The starting design is a 68-residue minibinder that lays two helices and their connecting loop against a bacterial FCD domain-containing protein.

Target sequence: MVQHSGLTQERWSSFSLLHQILMIGNEMNRAKKLFSPLDKTGLIFCYERVIYLTDLTVKSNPMRGLRKELLRWRDLVAEEYINLMSAEAIMPDINRHLKIFKSLLLLNPESAGQIPYLIKS

Starting design: SLEELVGIVDWALEEFPGDGFAEDFVANQLKISGESVDSFIEYIRKEVEEENREAFEELAKELRKELN

Structure prediction before any mutation:
């Protein structure tokens, strides 16, 4: 179930890839404060929004190589999301989150330039 | 640029109202770009779509309280 509805694929597709990446990154950045103290419910909502926006981005970008990278990145987030839903969950780890976040920003040279500002370690 | 940021903010205010998404995005992008909060607010008041104007004024108030 989508956490927020009403967004159309057409409006999202009108944004550049850079802006789509930065908006997904906005949610990854917002999630940092949810690790200490742990807000598991908040992390679930954040990852659901991230996956939703990533799916819109995959649909917006027909380039085969980029779509493979976006789907691979989506799988990394989905693994963290599934872990949060598991009864045998590994404790959420901000360092894993930040590695996943960095790999998103590396998909585009301009968003990669924001890494020093958004990921300080 | 400010122009690109306006379009994104307009969308974000409509799609994710009330949870701080648009505010956090703007704050980060202004910090990274070096644009002032006052310059952003002045520009976007002229450009924001009518249906998002009230939400924008709330965003502007929050930006001035937290970033200035």
């Amino acid at each position: 179930m989508v956490q927020h509805s009403g967004l159309t694929q057409e409006r999202w597709s009108s944004f550049s890839l850079l802006h789509q990446i930065l908006m997904i990154g906005n949610e990854m950045n917002r999630a940092k404060k949810l690790f200490s103290p742990l807000d598991k419910t908040g992390l679930i909502f954040c990852y659901e929004r991230v996956i939703y926006l990533t799916d819109l981005t995959v649909k917006s970008n027909p380039m085969r190589g980029l779509r493979k990278e976006l789907l691979r990145w989506r799988d990394l987030v989905a693994e963290e999301y599934i872990n949060l839903m598991s009864a045998e969950a590994i404790m959420p780890d901000i360092n894993r989150h930040l590695k996943i976040f960095k790999s998103l920003l590396l998909l585009n040279p301009e968003s990669a330039g924001q890494i020093p500002y958004l990921i300080k370690s | 640029s400010l122009e690109e940021l306006v379009g994104i903010v307009d969308w974000a205010l409509e799609e994710f109202p009330g949870d701080g998404f648009a505010e956090d995005f703007v704050a980060n992008q202004l910090k990274i770009s070096g644009e002032s909060v006052d310059s952003f607010i002045e520009y976007i008041r002229k450009e924001v779509e009518e249906e998002n104007r009230e939400a924008f004024e709330e965003l502007a108030k929050e930006l001035r309280k937290e970033l200035n």

All structures and binding effects described here are predicted by computation rather than measured at the bench.

On the binder's first helix, I8 and W11 sit against a patch around target F15 and M23. Binder D19, in the loop, pairs with target R30 and R49. The second helix sets F21 and F25 around target N26 and reaches target Q114 with Q29 and I32.

## Mutant 1: F25Q

F25Q is predicted to bind far more weakly than the starting design, our current lead. The phenylalanine rests on target L22, M23 and N26, whereas the mutant has no reliable docked position. A polar amide is probably a poor substitute for a ring on this largely greasy surface.

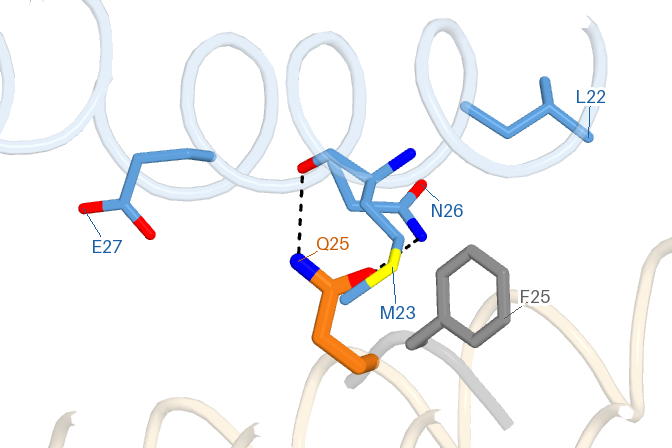
F25Q is shown with the old side chain in gray, the new one in orange, and target L22, M23, N26 and E27 in blue. Each close-up shows one of several predicted models, with close polar atoms joined by dashes; the description keeps to bonds found in a majority of the models.

## Mutant 2: E15K and F21P

With E15K and F21P, computed binding goes down sharply. Binder E15 normally hydrogen-bonds to the backbone of target L7, and F21 lies among target M23, N26, E27, R30 and R49. The mutant cannot be placed with confidence. Proline removes the ring and may disturb the helix, though the charge reversal could also contribute.

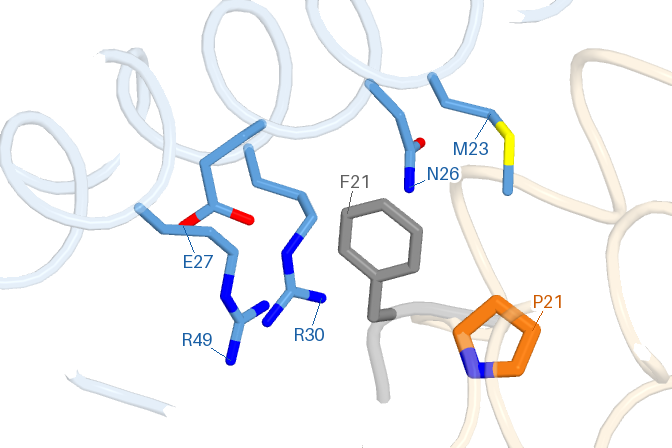
F21P is overlaid on the earlier design's pose, beside target M23, N26, E27, R30 and R49.

## Mutant 3: D19K and F25Y

Predicted binding is weaker for D19K with F25Y. The lysine keeps the backbone hydrogen bond to target R30 but loses the salt bridges to R30 and R49, while the tyrosine adds a hydrogen bond to target H19. The lost charge pairing is the likelier cause.

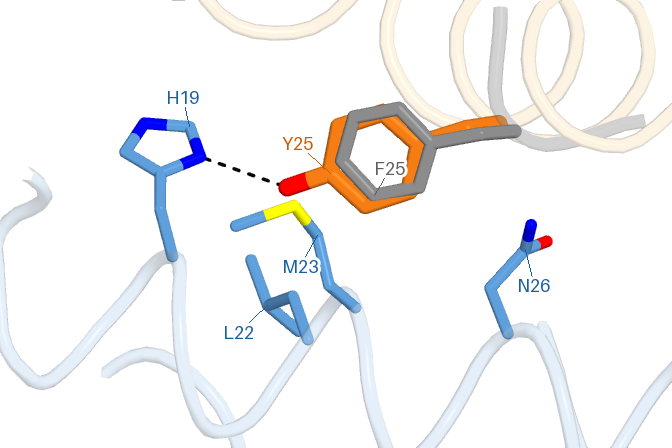
F25Y is shown with target H19, L22, M23 and N26.

## Mutant 4: E4D and D24A

E4D and D24A together leave computed binding about the same. Binder D4 still touches target H19. The alanine stays against target R30 but gives up the salt bridge, which suggests that this particular pairing is dispensable. Neither mutation is kept.

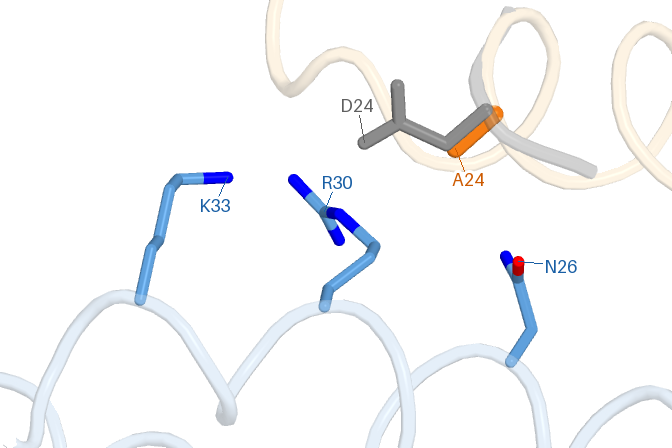
D24A appears beside target N26, R30 and K33.

## Mutant 5: E4N

E4N is predicted to bind about as tightly as the current lead and is not adopted. Asparagine leans on target H19 as glutamate does, so the contact does not seem to need a negative charge.

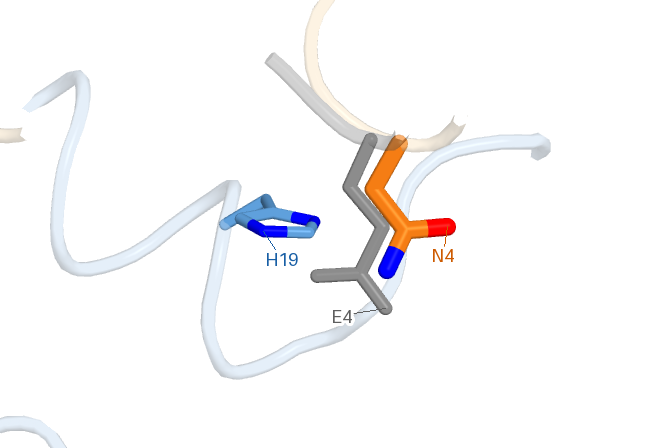
E4N is shown next to target H19.

## Mutant 6: D24E and I32Q

Combining D24E with I32Q makes predicted binding weaker. The glutamate adds a salt bridge to target K33. The glutamine, however, loses target L118 and hydrogen-bonds to target Q114, while binder Q29 loses its own bond there. Giving up hydrophobic packing plausibly costs more than the new charge pair returns.

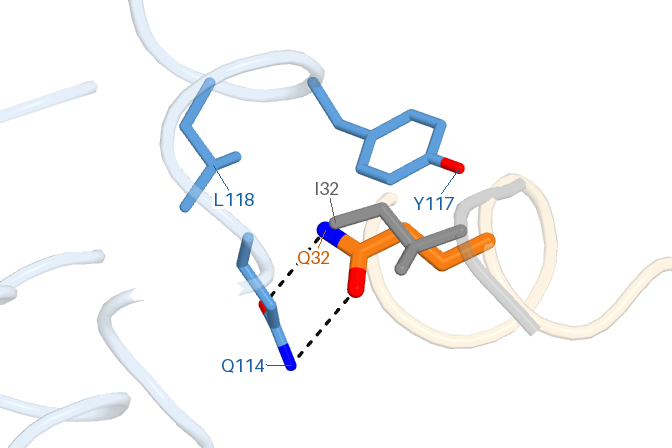
I32Q is drawn with target Q114, Y117 and L118.

## Mutant 7: D19R and Q29M

The D19R and Q29M mutant is predicted to bind much more weakly. Arginine removes the loop's salt bridges and puts a positive charge close to target R49. Methionine trades the hydrogen bond to target Q114 for contact with target L22. Repulsion is a likely factor, but the two effects are not separated.

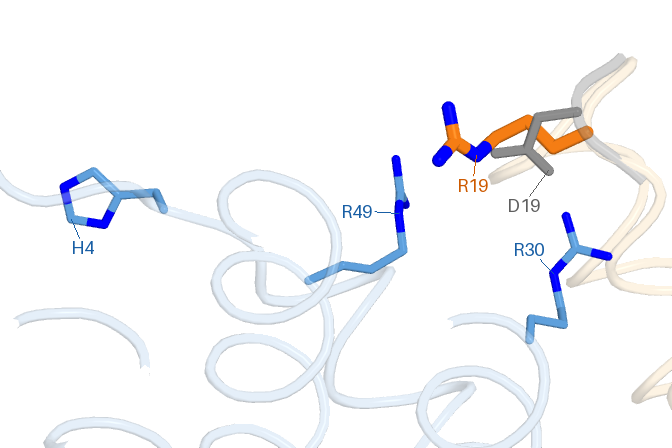
D19R is shown among target H4, R30 and R49.

## Mutant 8: F25Y

With F25Y alone, predicted binding is essentially unchanged, and the current lead stays. The ring still covers target L22, M23 and N26, and the added hydrogen bond to target H19 brings no evident benefit. This points to D19K as the liability in mutant 3.

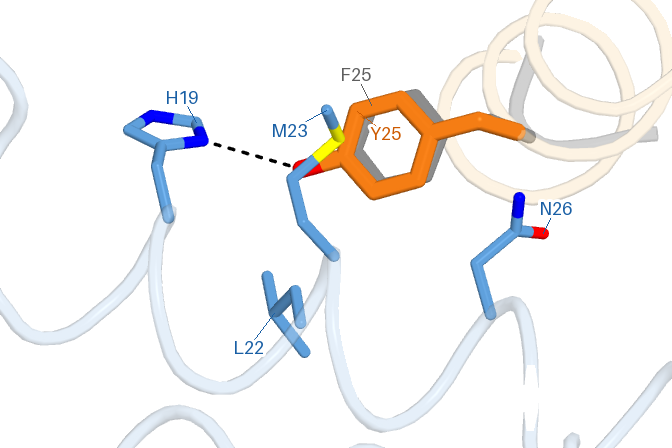
F25Y appears alongside target H19, L22, M23 and N26.

## Mutant 9: I8P

Computed binding goes up with I8P, and this mutant becomes the current lead. Proline touches target F15, H19 and M23, just as isoleucine does. Elsewhere, binder W11 leaves target M23 and gains a hydrogen bond to the backbone of target T8, while binder F21 reaches target L53. The compact ring may let the helix settle differently, since its own contacts do not explain the gain.

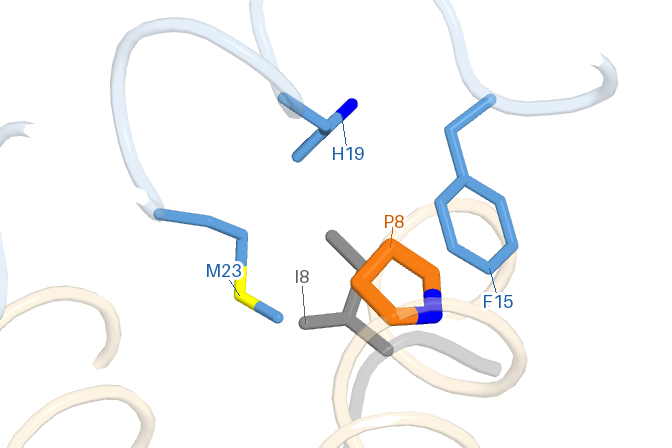
I8P is shown against target F15, H19 and M23.

## Mutant 10: D24N

Adding D24N makes little difference to computed binding, and it is not carried forward. Asparagine swaps the salt bridge to target R30 for hydrogen bonds to target N26 and N29. Binder N28 gains contacts too, but binder G20 loses its backbone bond to target R30. The exchanges appear to cancel.

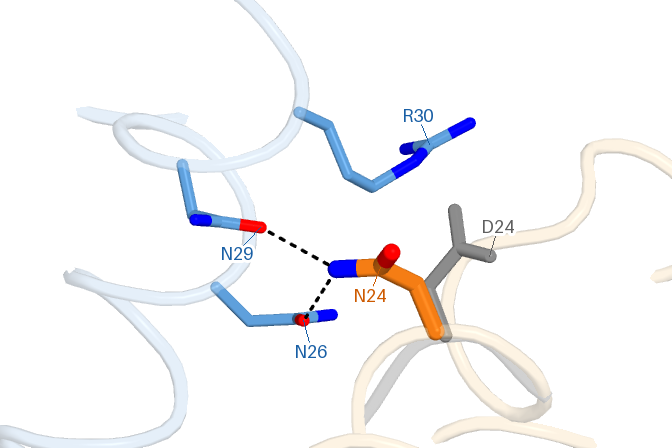
D24N is drawn with target N26, N29 and R30.

## Mutant 11: F16E and F21T

For F16E with F21T, predicted binding is far weaker. In the current lead, binder F16 lies on target R49, Y52 and L53, and binder F21 spans the neighbouring surface across to target M23. No dependable complex emerges for the mutant, probably because smaller polar side chains cannot replace the packing of both rings.

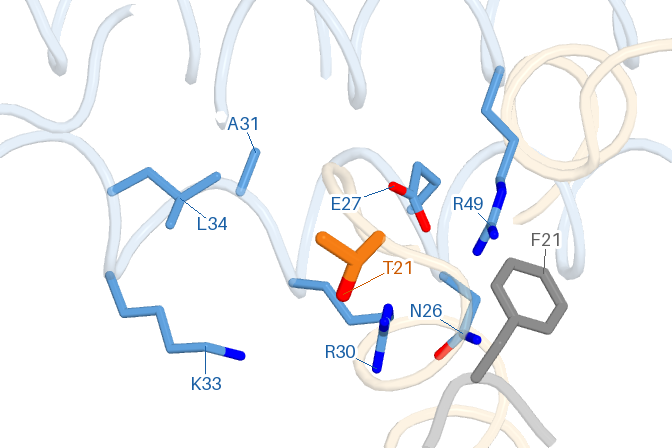
F21T is laid onto the earlier design's pose, with nearby target residues including N26, E27, R30 and R49.

## Mutant 12: P8L and E15P

P8L plus E15P sends computed binding down steeply. Beforehand, binder P8 meets target F15, H19 and M23, and binder E15 hydrogen-bonds to target T8. Afterwards the docking is too uncertain to read. Leucine may undo the fit at position 8, or the new proline may distort the end of the helix.

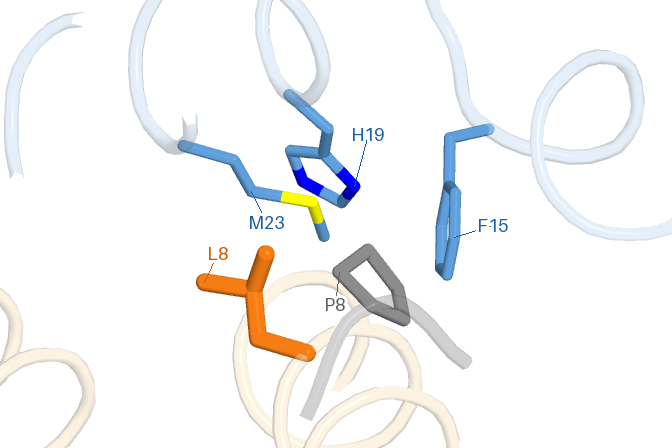
P8L is shown with target F15, H19 and M23.

## Mutant 13: W11F and E49K

The mutant carrying W11F and E49K is predicted to bind more tightly and becomes the current lead. Phenylalanine keeps target T8, R11, W12 and F15, but loses tryptophan's hydrogen bond and its reach to target L53 and L56. Binder E15 leaves target T8 and replaces binder D10 in a salt bridge with target R11. The new lysine also lies near that arginine, which should be unfavorable, so the contacts offer no clear explanation.

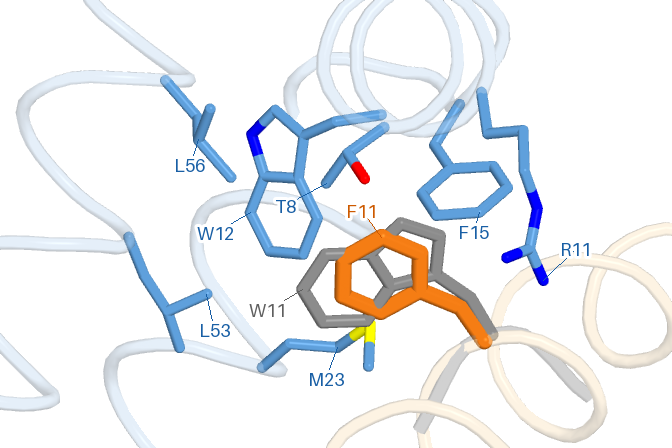
W11F appears with target T8, R11, W12, F15, M23, L53 and L56.

## Mutant 14: E4D

E4D on its own leaves predicted binding about level and is not retained. The shorter acid still reaches target H19, consistent with the tolerance already seen at this position.

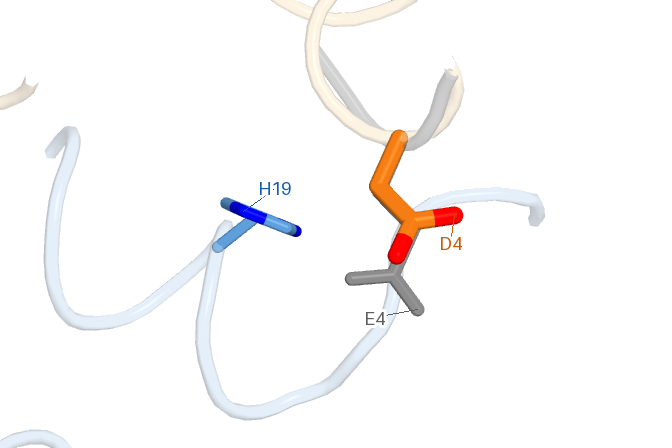
E4D is drawn beside target H19.

## Mutant 15: G7A and D10Y

Computed binding goes down with G7A and D10Y. Alanine makes fuller contact with target F15, while tyrosine only grazes target R11, as the aspartate does. Binder E15 loses its salt bridge to that arginine, which may account for the decline, although the like-charge contact from binder K49 disappears too.

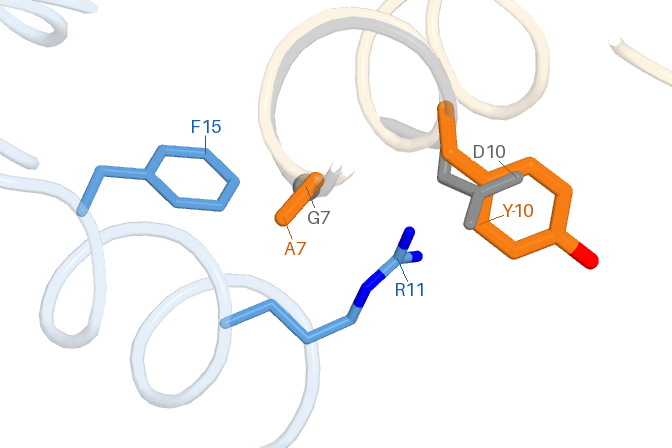
G7A and D10Y are shown with target R11 and F15.

## Mutant 16: F25A and I32L

Together, F25A and I32L make predicted binding much weaker. Alanine keeps target N26 but cannot reach L22 or M23, and leucine keeps target Q114 but loses Y117 and L118. Binder Q29 also loses its hydrogen bond. Thinner hydrophobic packing at two places on the second helix is the probable cause.

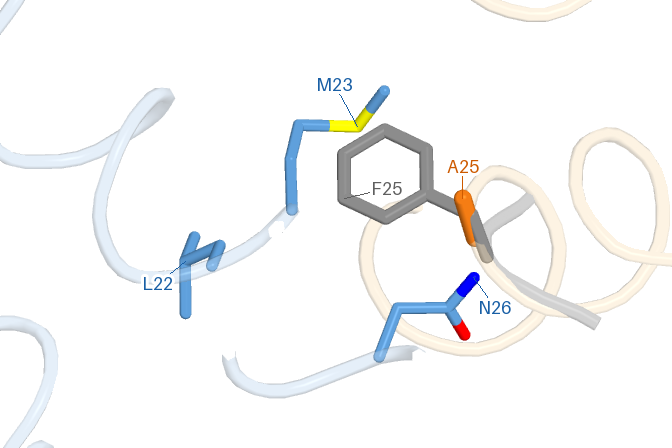
F25A is shown facing target L22, M23 and N26.

## Mutant 17: D19Y

D19Y is predicted to bind far more weakly. Tyrosine contacts and hydrogen-bonds to target E27 and R49, but the salt bridges to target R30 and R49 are gone, and binder E4, F21 and Q29 each lose a contact. Taken with the lysine and arginine mutants, this suggests that the site prefers a small acid.

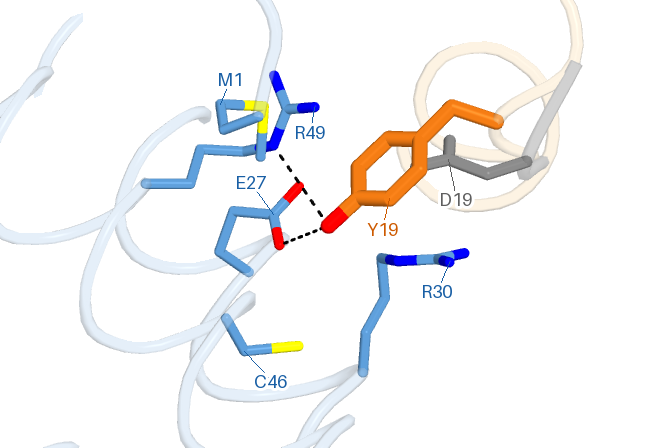
D19Y is drawn among target M1, E27, R30, C46 and R49.

## Mutant 18: F16Y and Q29F

With F16Y and Q29F, predicted binding is weaker. Tyrosine holds on to target R49 and L53 but loses Y52. The phenylalanine at position 29 gives up the hydrogen bond to target Q114 and finds no lasting partner. Either loss could be responsible.

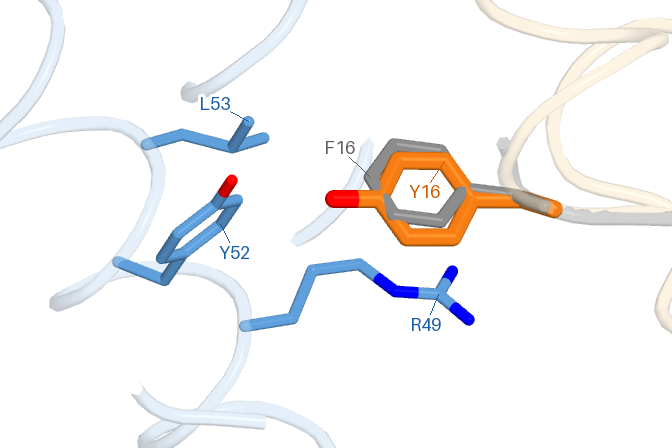
F16Y appears beside target R49, Y52 and L53.

## Mutant 19: L2F and A12M

Computed binding goes up with L2F and A12M, and both are kept. Methionine settles against target M23, which alanine only brushes, and binder L5 gains contact with target H19. Position 2 has no persistent target contact either way. Better filling near M23 is the natural reading, though A12M is not tested alone.

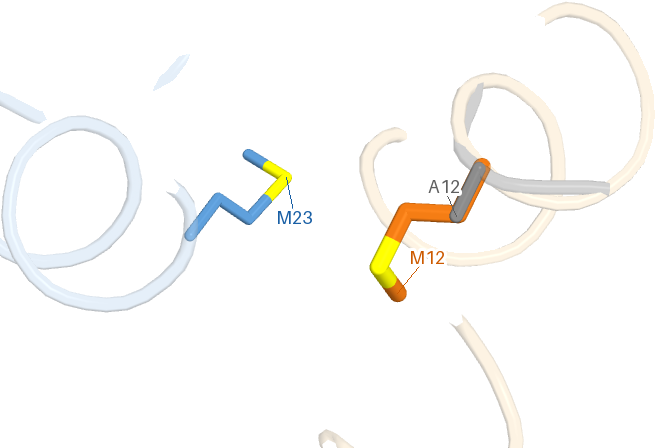
A12M is shown next to target M23.

## The final design

The best design overall is mutant 19, which carries L2F, I8P, W11F, A12M and E49K. It is predicted to bind far more tightly than the starting design, with a confidently modelled interface.

Final sequence: SFEELVGPVDFMLEEFPGDGFAEDFVANQLKISGESVDSFIEYIRKEVKEENREAFEELAKELRKELN

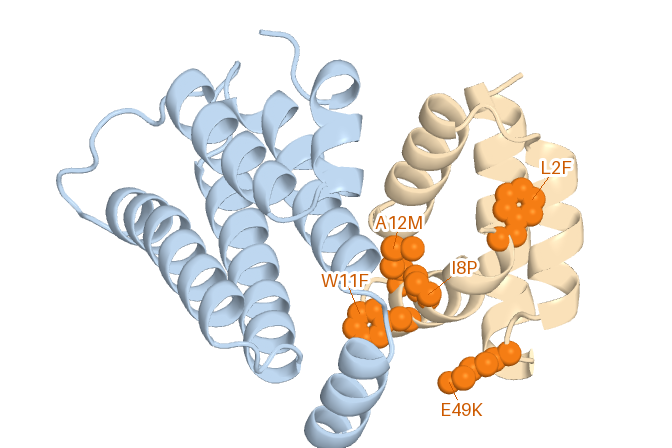
The whole final complex is shown with the target in pale blue, the binder in pale orange, and side chains that differ from the start as orange spheres.

## What this target wants from a binder

The predictions favor hydrophobic packing around a well-placed acid. Binder D19 pairs with target R30 and R49, flanked by the rings of binder F16 and F21. Position 25 suits an aromatic side chain, phenylalanine or tyrosine, over target L22 and M23. Further along, the favored arrangement has binder Q29 bonding to target Q114 and binder I32 against target Y117 and L118. The evidence for positions 16, 21, 29 and 32 comes only from paired mutations.

On the first helix, the predictions favor P8, F11 and M12 around target F15 and M23, although only the proline's benefit is isolated. Binder positions 4 and 24 tolerate several substitutions with little computed effect.

The changes to avoid are a positive or bulky residue at position 19, loss of the aromatic rings at 16, 21 or 25, and probably proline at 15 or 21. In these models, an extra hydrogen bond or salt bridge does not by itself bring stronger predicted binding, particularly when hydrophobic packing or the central charge pairing is lost along the way.